A tryptophan, set in a helix among aspartates and prolines, is the most distinctive residue of this binding site. It belongs to a MarR family transcriptional regulator from Halobacteria, and the sequence used here may represent a single domain. The binder is an antibody Fv. All structures are computed, and every statement about binding rests on a prediction of the interface, not on a measurement.

Target: MFSDEPRSLPDWIERGYEILSSEIMEGGHGEGLPRDSARDTLIGHEDFPDNPDDAEYAIDQLLNSGWLYEVAGKLRITTPEE

Starting Fv: VH: QVQLQHSGGGLEQPGGSLRISCAASGFTFSDYPMSWVRQAPGKGLQWVSTIYPDGGDTHYADSVRGRFTVSRDTSKNMVYLQMNSLRVEDTALYYCVKDHGKDDFWGQGTLVTVSS VL: DIQMTQSPATLSVSPGETVTLSCRASQSISQYVAWYRHKAGQAPMILVSGGSKLASGAPARFSGSGYGTEFTLTITSLQSEDFAVYYCLQYDSYPYTFGQGTKVEVK

Computed backbone of the complex, before any changes:
Amino acid sequence: MFSDEPRSLPDWIERGYEILSSEIMEGGHGEGLPRDSARDTLIGHEDFPDNPDDAEYAIDQLLNSGWLYEVAGKLRITTPEE
Amino acid sequence: QVQLQHSGGGLEQPGGSLRISCAASGFTFSDYPMSWVRQAPGKGLQWVSTIYPDGGDTHYADSVRGRFTVSRDTSKNMVYLQMNSLRVEDTALYYCVKDHGKDDFWGQGTLVTVSS
Amino acid sequence: DIQMTQSPATLSVSPGETVTLSCRASQSISQYVAWYRHKAGQAPMILVSGGSKLASGAPARFSGSGYGTEFTLTITSLQSEDFAVYYCLQYDSYPYTFGQGTKVEVK
């Protein structure tokens, strides 16, 4: 069993994960959050850089690290060991 | 206190090479993208390059792509710009920049002069 | 590449005046513009990002506006440190590009 801790990512990207996780869980996004909506959610949040390229980079890093995954253009939270 | 300290500037001939450096302190260097911006004498600002924390996500202005290479060394808190095939139009004051966009911080710059 | 065109090239004004600087993008960049003040002998200072968000270190007399292709920076009650060159920057897409600058000089 492997622990997938986010500490291997920059703090502002980990904060991005927290922001997107909250939006996915609390925003009623049953099929996941569209990538463009995720980018806009990050840029609009006071704790995240207001740069669209930083947002795209963060999303790519979260996907590449396995913290998020994508189905049909929508981002979902990776659930450990399901 | 964020500090960005420049080194490595100087005089080179066209076709030559030079590496300029920026030492970062006062923040978690490994977390942040870093950029280079330059200003030629009597001219405006020009963005040159950006490098992201993973070191492999790099972007360049068209005028320097293929000639300049941006890199970083997290163990030394350093960002570098390797400038090859220098041209007279590369003569400029080169700034190192932390946190593009929201609240950035700029070094004082280092002068690169390219002339015969 | 996205061209940023600033106007006017030069403004001659007196302290205490209110001025408006303009920046036009060659294509829509949404709100992704930043404004910088650059005084001779100093590093540039960010004033506004996202079109209208005042940077944390910027004086309240600065305000930005615009969306799409047309952007403005307004400086109310010019101070002595405001006689400088001002740049807009688009950061919507790479390569990032600055405008050519507007010089604000004492009359």

Residues are numbered sequentially along each chain, not by an antibody convention. The prefixes H: and L: mark the heavy and light chains, and residues without a prefix belong to the target. Each mutant is made from, and compared with, the best design so far, called the template.

In the starting complex, the heavy chain covers Pro10, Trp12, Asp54 and Tyr57. The light chain meets Ile43 and the acidic stretch from Asp50 to Asp53.

The first mutant, H:Y52N, replaces a CDR-H2 tyrosine that hydrogen-bonds to Asp54 and rests against both Asp54 and Tyr57. Predicted binding is far weaker. The Fv has no reliable pose, so no new contacts can be described. Asparagine can donate a hydrogen bond, but probably lacks the reach and broad face that let tyrosine serve two target residues at once.

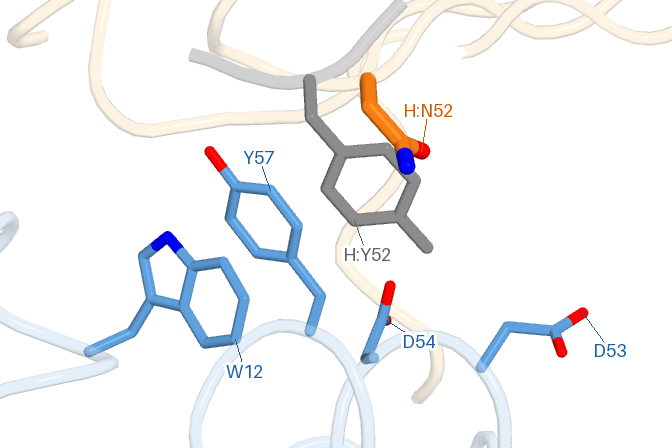
H:Y52N near Trp12, Asp53, Asp54 and Tyr57, with the old side chain in gray, the new one in orange and target residues in blue. Here and below, any dashes link polar atoms that lie close in one sampled model; the discussion ignores those that don't recur across predictions.

H:P33L alters a CDR-H1 proline that lies against Trp12. The edit is predicted to destabilize the complex severely. Leucine only grazes Asp54, while H:Tyr32 loses Trp12 and H:Tyr52 no longer packs on Asp54. The compact, rigid proline probably helps position these neighbors in a way that a larger hydrophobic side chain cannot.

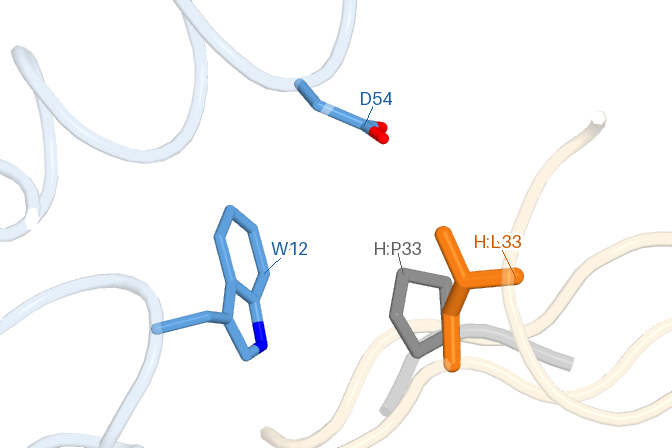
H:P33L with Trp12 and Asp54.

The double mutant H:Y52S/H:D57I removes the tyrosine that engages Asp54 and Tyr57, along with an aspartate that also touches Tyr57. Predicted affinity is much lower, and the binding pose is uncertain. Given the asparagine result, loss of the tyrosine could be explanation enough, so little can be said about the isoleucine.

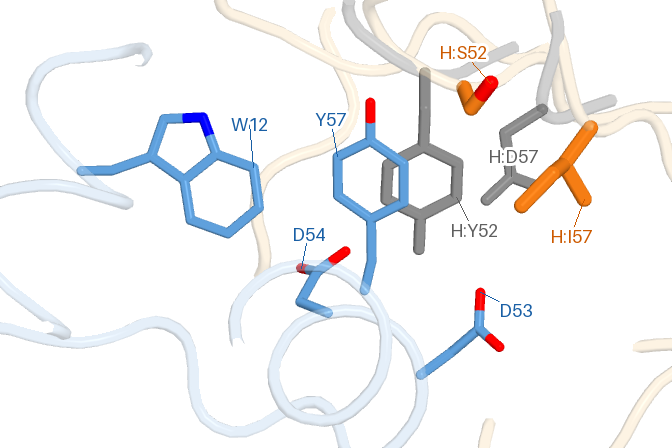
H:Y52S/H:D57I with Trp12, Asp53, Asp54 and Tyr57.

H:D99E/L:Y32F lengthens a CDR-H3 aspartate that has no persistent target contact and removes the hydroxyl from a CDR-L1 tyrosine lying on Ile43 and Pro52. Predicted binding is stronger, and this mutant becomes the template. Phenylalanine keeps both contacts, H:Glu99 brushes Asn51, and L:Tyr91 gains a hydrogen bond to the Asp50 side chain. A nonpolar ring plausibly suits the isoleucine and proline surface, but neither edit is tested alone, so neither can claim the gain.

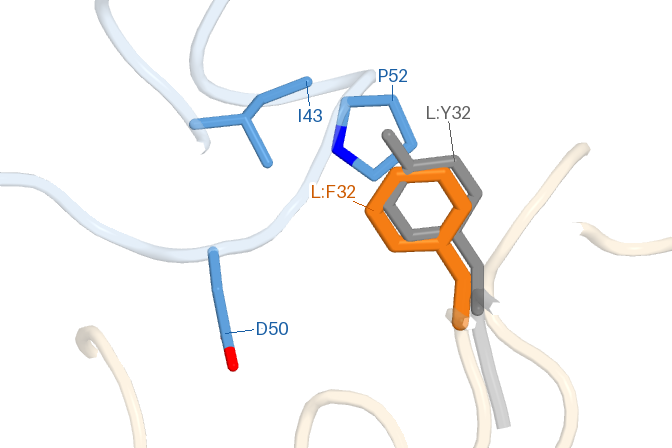
The L:Y32F edit with Ile43, Asp50 and Pro52.

In H:P53F/L:K53E, the CDR-H2 proline being replaced sits against Pro10 and Tyr57, and the CDR-L2 lysine forms a salt bridge with Asp50. Together the edits lower predicted affinity. Phenylalanine retains the proline's partners and reaches Gln61, but glutamate makes no lasting contact. H:Tyr52 now touches Trp12, whereas H:His100 leaves it and H:Asp54 loses its backbone hydrogen bond to Tyr57. Reversing the charge beside Asp50 is a likely cost, although the bulkier heavy-chain residue may also contribute.

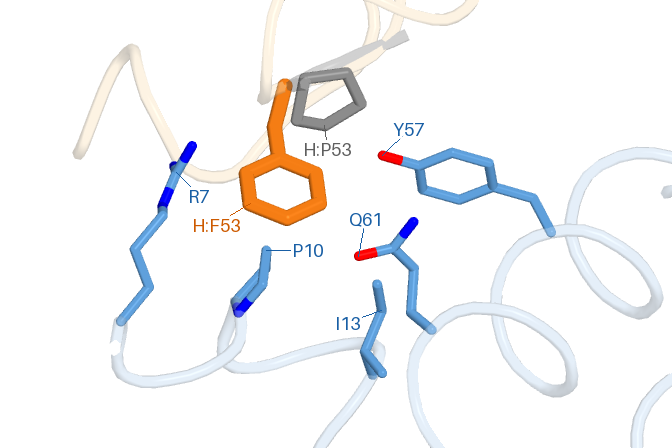
The H:P53F edit with Pro10, Tyr57 and Gln61.

L:Y91L changes a CDR-L3 tyrosine that hydrogen-bonds to the backbone and side chain of Asp50 and packs against Asn51 and Pro52. Predicted binding is weaker. Leucine merely skims Asp50 through Asp53, and H:His100 loses both Trp12 and Pro49. L:Lys53 finds the His45 backbone, while H:Glu99 ends up near the like charge of Asp54. This polar loop seems to need a side chain that can hydrogen-bond as well as pack.

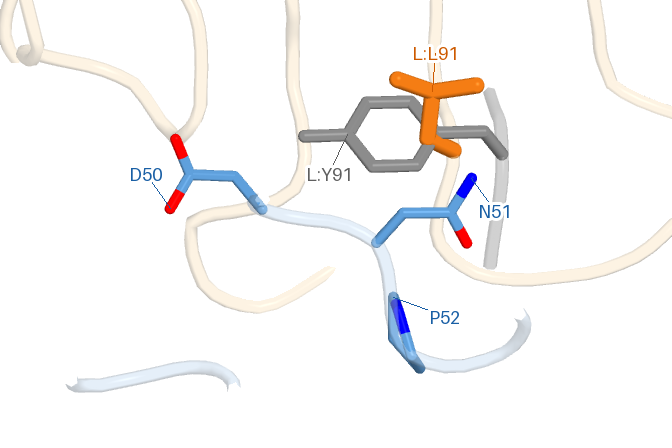
L:Y91L with Asp50, Asn51 and Pro52.

H:D104S neutralizes a CDR-H3 aspartate that makes no regular contact with the target. The edit is predicted to stabilize the complex and is carried forward. Serine makes no such contact either, so the contacts do not explain the improvement. Less negative charge facing an acidic protein, or a shift in loop conformation, could be responsible.

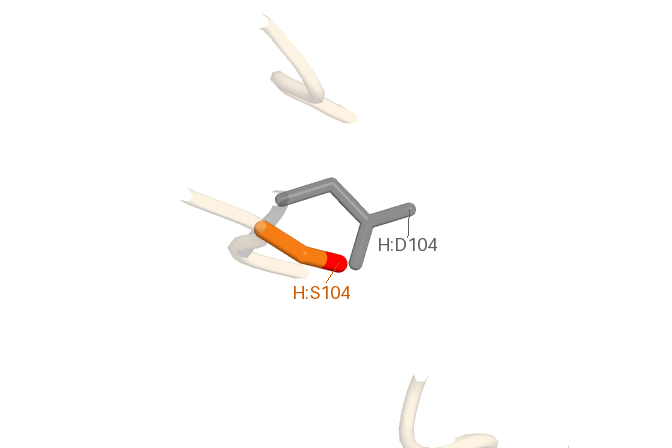
H:D104S, with no target residue near enough to be drawn.

H:D57T replaces the CDR-H2 aspartate that leans on Tyr57. Predicted affinity rises, and the template takes up this edit too. Threonine keeps the same contact. A small neutral side chain is probably easier to place against an aromatic ring than a carboxylate, which is costly to strip of water and is repelled by an acidic surface.

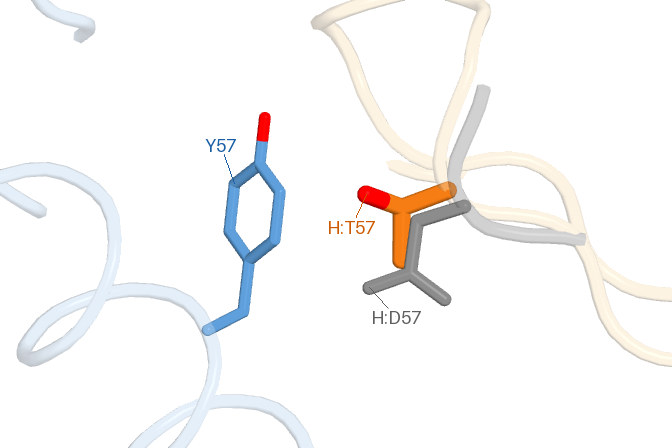
H:D57T beside Tyr57.

H:D31Q alters a CDR-H1 aspartate that touches Pro10, lies near the like-charged Asp11 and hydrogen-bonds through its backbone to Trp12. Predicted binding is essentially unchanged, and the template stays. Glutamine preserves the Pro10 and Trp12 contacts, packs on Asp11 and hydrogen-bonds to its backbone. The tidier chemistry brings no evident return, so removing a negative charge is not always a gain, even on this target.

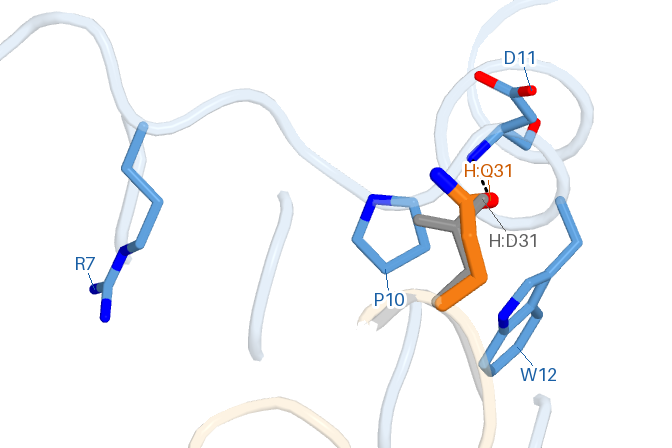
H:D31Q with Pro10, Asp11 and Trp12.

H:Y52L puts an aliphatic residue in place of the tyrosine that contacts Tyr57 and hydrogen-bonds to Asp54. The result is weaker predicted binding. Leucine still packs on Tyr57 but abandons Asp54, and H:Thr57 loses its own hold on Tyr57. New hydrogen bonds from H:Asp31 to the Asp11 backbone and from H:Asp54 to Tyr57 do not compensate. The loss is smaller than with asparagine, albeit on a different template, which suggests that hydrophobic bulk does part of the tyrosine's work.

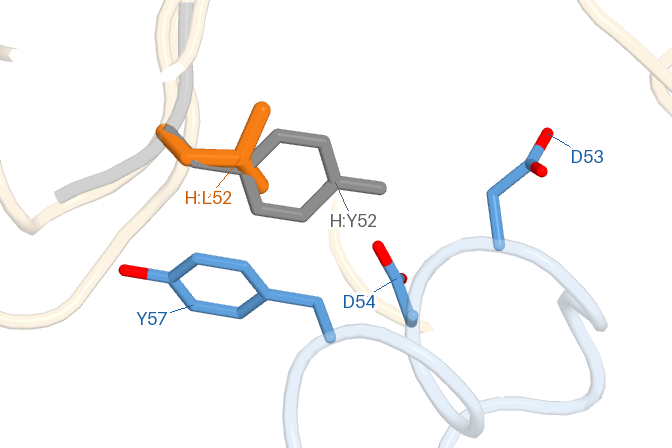
H:Y52L with Asp53, Asp54 and Tyr57.

L:F32L exchanges the ring that covers Ile43 and Pro52 for a smaller branched side chain. Predicted affinity stays about level, and phenylalanine is retained. Leucine keeps Pro52 but no longer reaches Ile43. Apparently neither aromatic character nor the Ile43 contact is essential here.

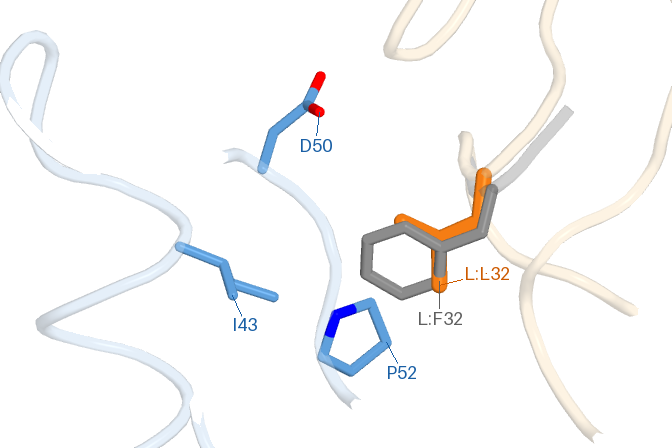
L:F32L with Ile43, Asp50 and Pro52.

H:T57S trims a methyl group from the threonine resting on Tyr57. It makes no appreciable difference to predicted binding and is not adopted. Serine still touches the ring. This fits the idea that the earlier gain comes from losing the carboxylate more than from packing by the methyl group.

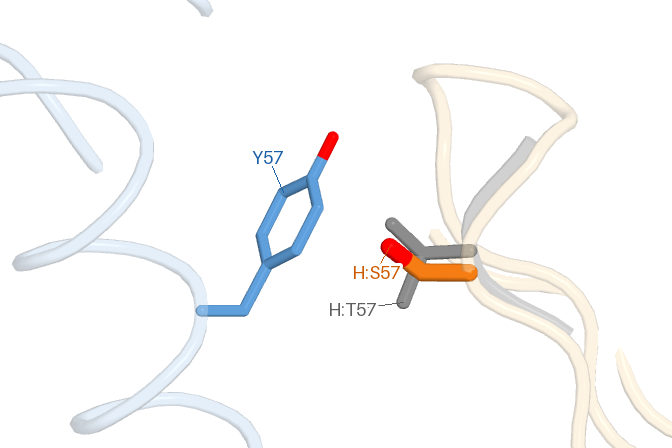
H:T57S beside Tyr57.

H:H100L replaces the CDR-H3 histidine that packs against Trp12 and Pro49. This edit is predicted to destabilize the complex. Leucine loses both partners and makes only a glancing contact with Asn51. The flat imidazole probably fits against the tryptophan and proline rings better than a branched side chain does.

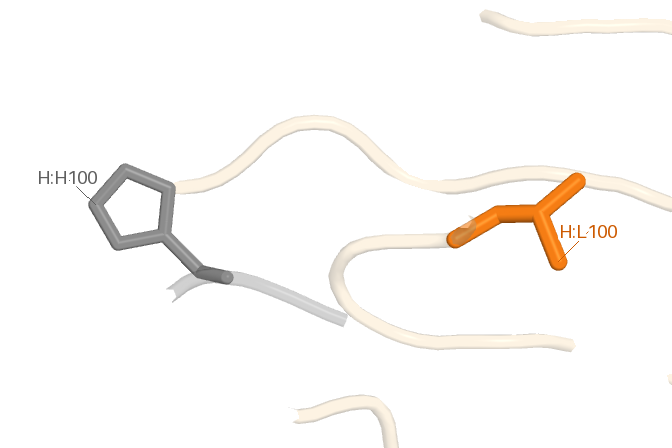
H:H100L, with the old binder superimposed on the new pose and no target residue near enough to be drawn.

H:D31Y/H:T57Y installs two tyrosines, one for the aspartate beside Pro10, Asp11 and Trp12 and one for the threonine on Tyr57. Predicted affinity falls. H:Tyr31 keeps the Pro10 contact and the backbone bond to Trp12, and H:Tyr57 packs on the target's Tyr57 and hydrogen-bonds to Asp60. Elsewhere, H:Asp54 stops packing on Tyr57, and L:Tyr96 stops packing on Asp53. The added bulk may disturb the seating of the Fv, but the two edits cannot be judged separately.

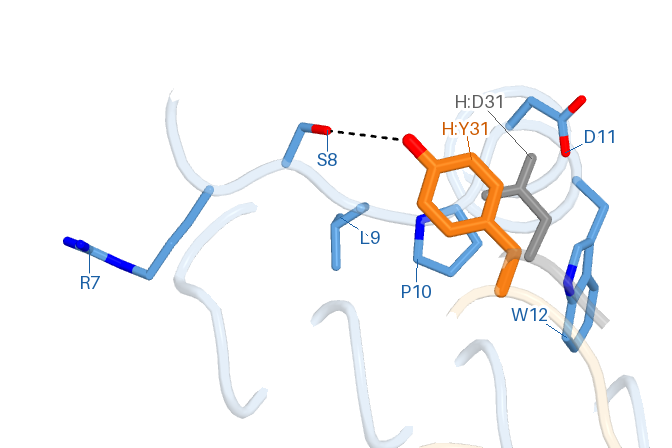
The H:D31Y edit with Pro10, Asp11 and Trp12.

H:D31F/L:Y96K changes the same CDR-H1 aspartate together with a CDR-L3 tyrosine that both packs on Asp53 and hydrogen-bonds to it. Predicted binding is weaker than the template's. Phenylalanine touches Pro10 and Asp11 and keeps the backbone bond to Trp12, but lysine scarcely meets Asn51 and Asp53 and forms no salt bridge. An opposite charge may be a poor substitute for a well-placed tyrosine, although a cost from the ring at H:31 cannot be excluded.

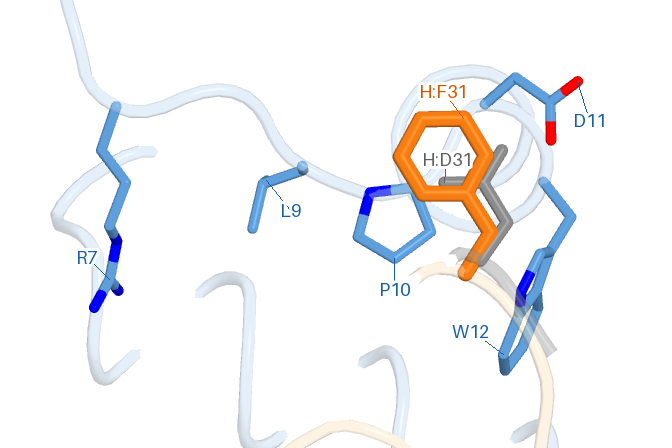
The H:D31F edit with Pro10, Asp11 and Trp12.

L:Y91P replaces the tyrosine that, in this template, hydrogen-bonds to the Asp50 backbone and lies against Asn51 and Pro52. Predicted affinity drops sharply. Proline has only marginal contact with Asn51, Pro52 and Asp53, and H:His100 loses Pro49. Like leucine, proline lacks the ring and hydroxyl that engage this loop, and its constrained backbone may distort CDR-L3 as well.

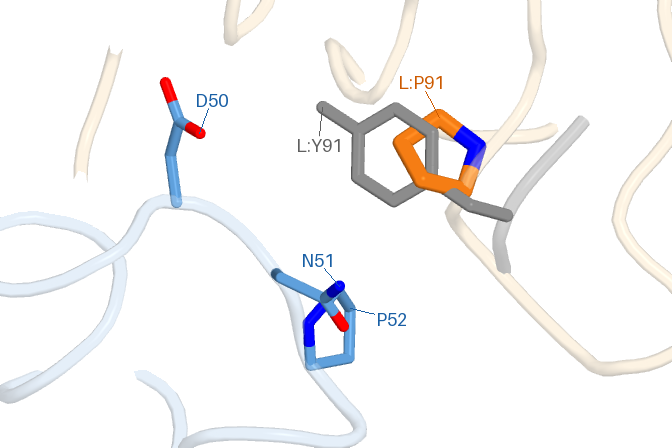
L:Y91P with Asp50, Asn51 and Pro52.

L:S93G removes a CDR-L3 side chain that only brushes Asp53. Predicted binding is much the same, so the serine stays. Glycine is in equally light contact with Asp53, as expected of a position that contributes little to the interface.

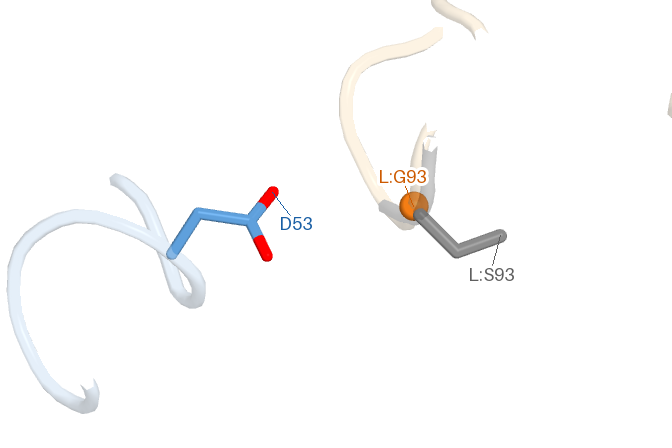
L:S93G beside Asp53.

The best design is therefore H:D57T/H:D99E/H:D104S/L:Y32F. Its interface is modelled with confidence, and its predicted binding is far stronger than that of the starting Fv.

Final Fv: VH: QVQLQHSGGGLEQPGGSLRISCAASGFTFSDYPMSWVRQAPGKGLQWVSTIYPDGGTTHYADSVRGRFTVSRDTSKNMVYLQMNSLRVEDTALYYCVKEHGKDSFWGQGTLVTVSS VL: DIQMTQSPATLSVSPGETVTLSCRASQSISQFVAWYRHKAGQAPMILVSGGSKLASGAPARFSGSGYGTEFTLTITSLQSEDFAVYYCLQYDSYPYTFGQGTKVEVK

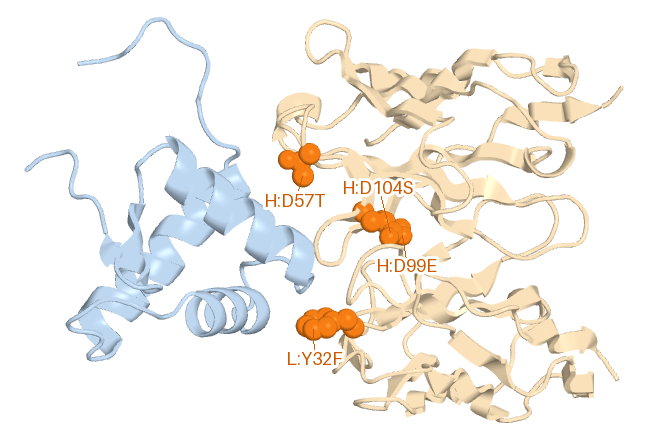
The whole final complex, with the target in pale blue, the binder in pale orange and side chains that differ from the start as orange spheres.

For this target, the predictions favor tyrosines that combine packing with a hydrogen bond to an acidic residue. The clearest cases are H:Tyr52, against Asp54 and Tyr57, and L:Tyr91, against Asp50 through Pro52. They also favor the flat ring of H:His100 against Trp12 and Pro49, and proline over leucine at H:33, even though that proline is not among the final design's direct contacts. L:Tyr96 at Asp53, L:Lys53 at Asp50 and H:Pro53 at Pro10 and Tyr57 appear worth keeping, though each is changed only in a double mutant.

Around this core, the predictions prefer a small neutral residue at H:57 and serine over aspartate at H:104. They accept phenylalanine or leucine at L:32, aspartate or glutamine at H:31, and serine or glycine at L:93. They weigh against replacing the central rings with aliphatic or small polar side chains and, less certainly, against adding aromatic bulk at H:31, H:53 or H:57 or placing a negative charge opposite Asp50.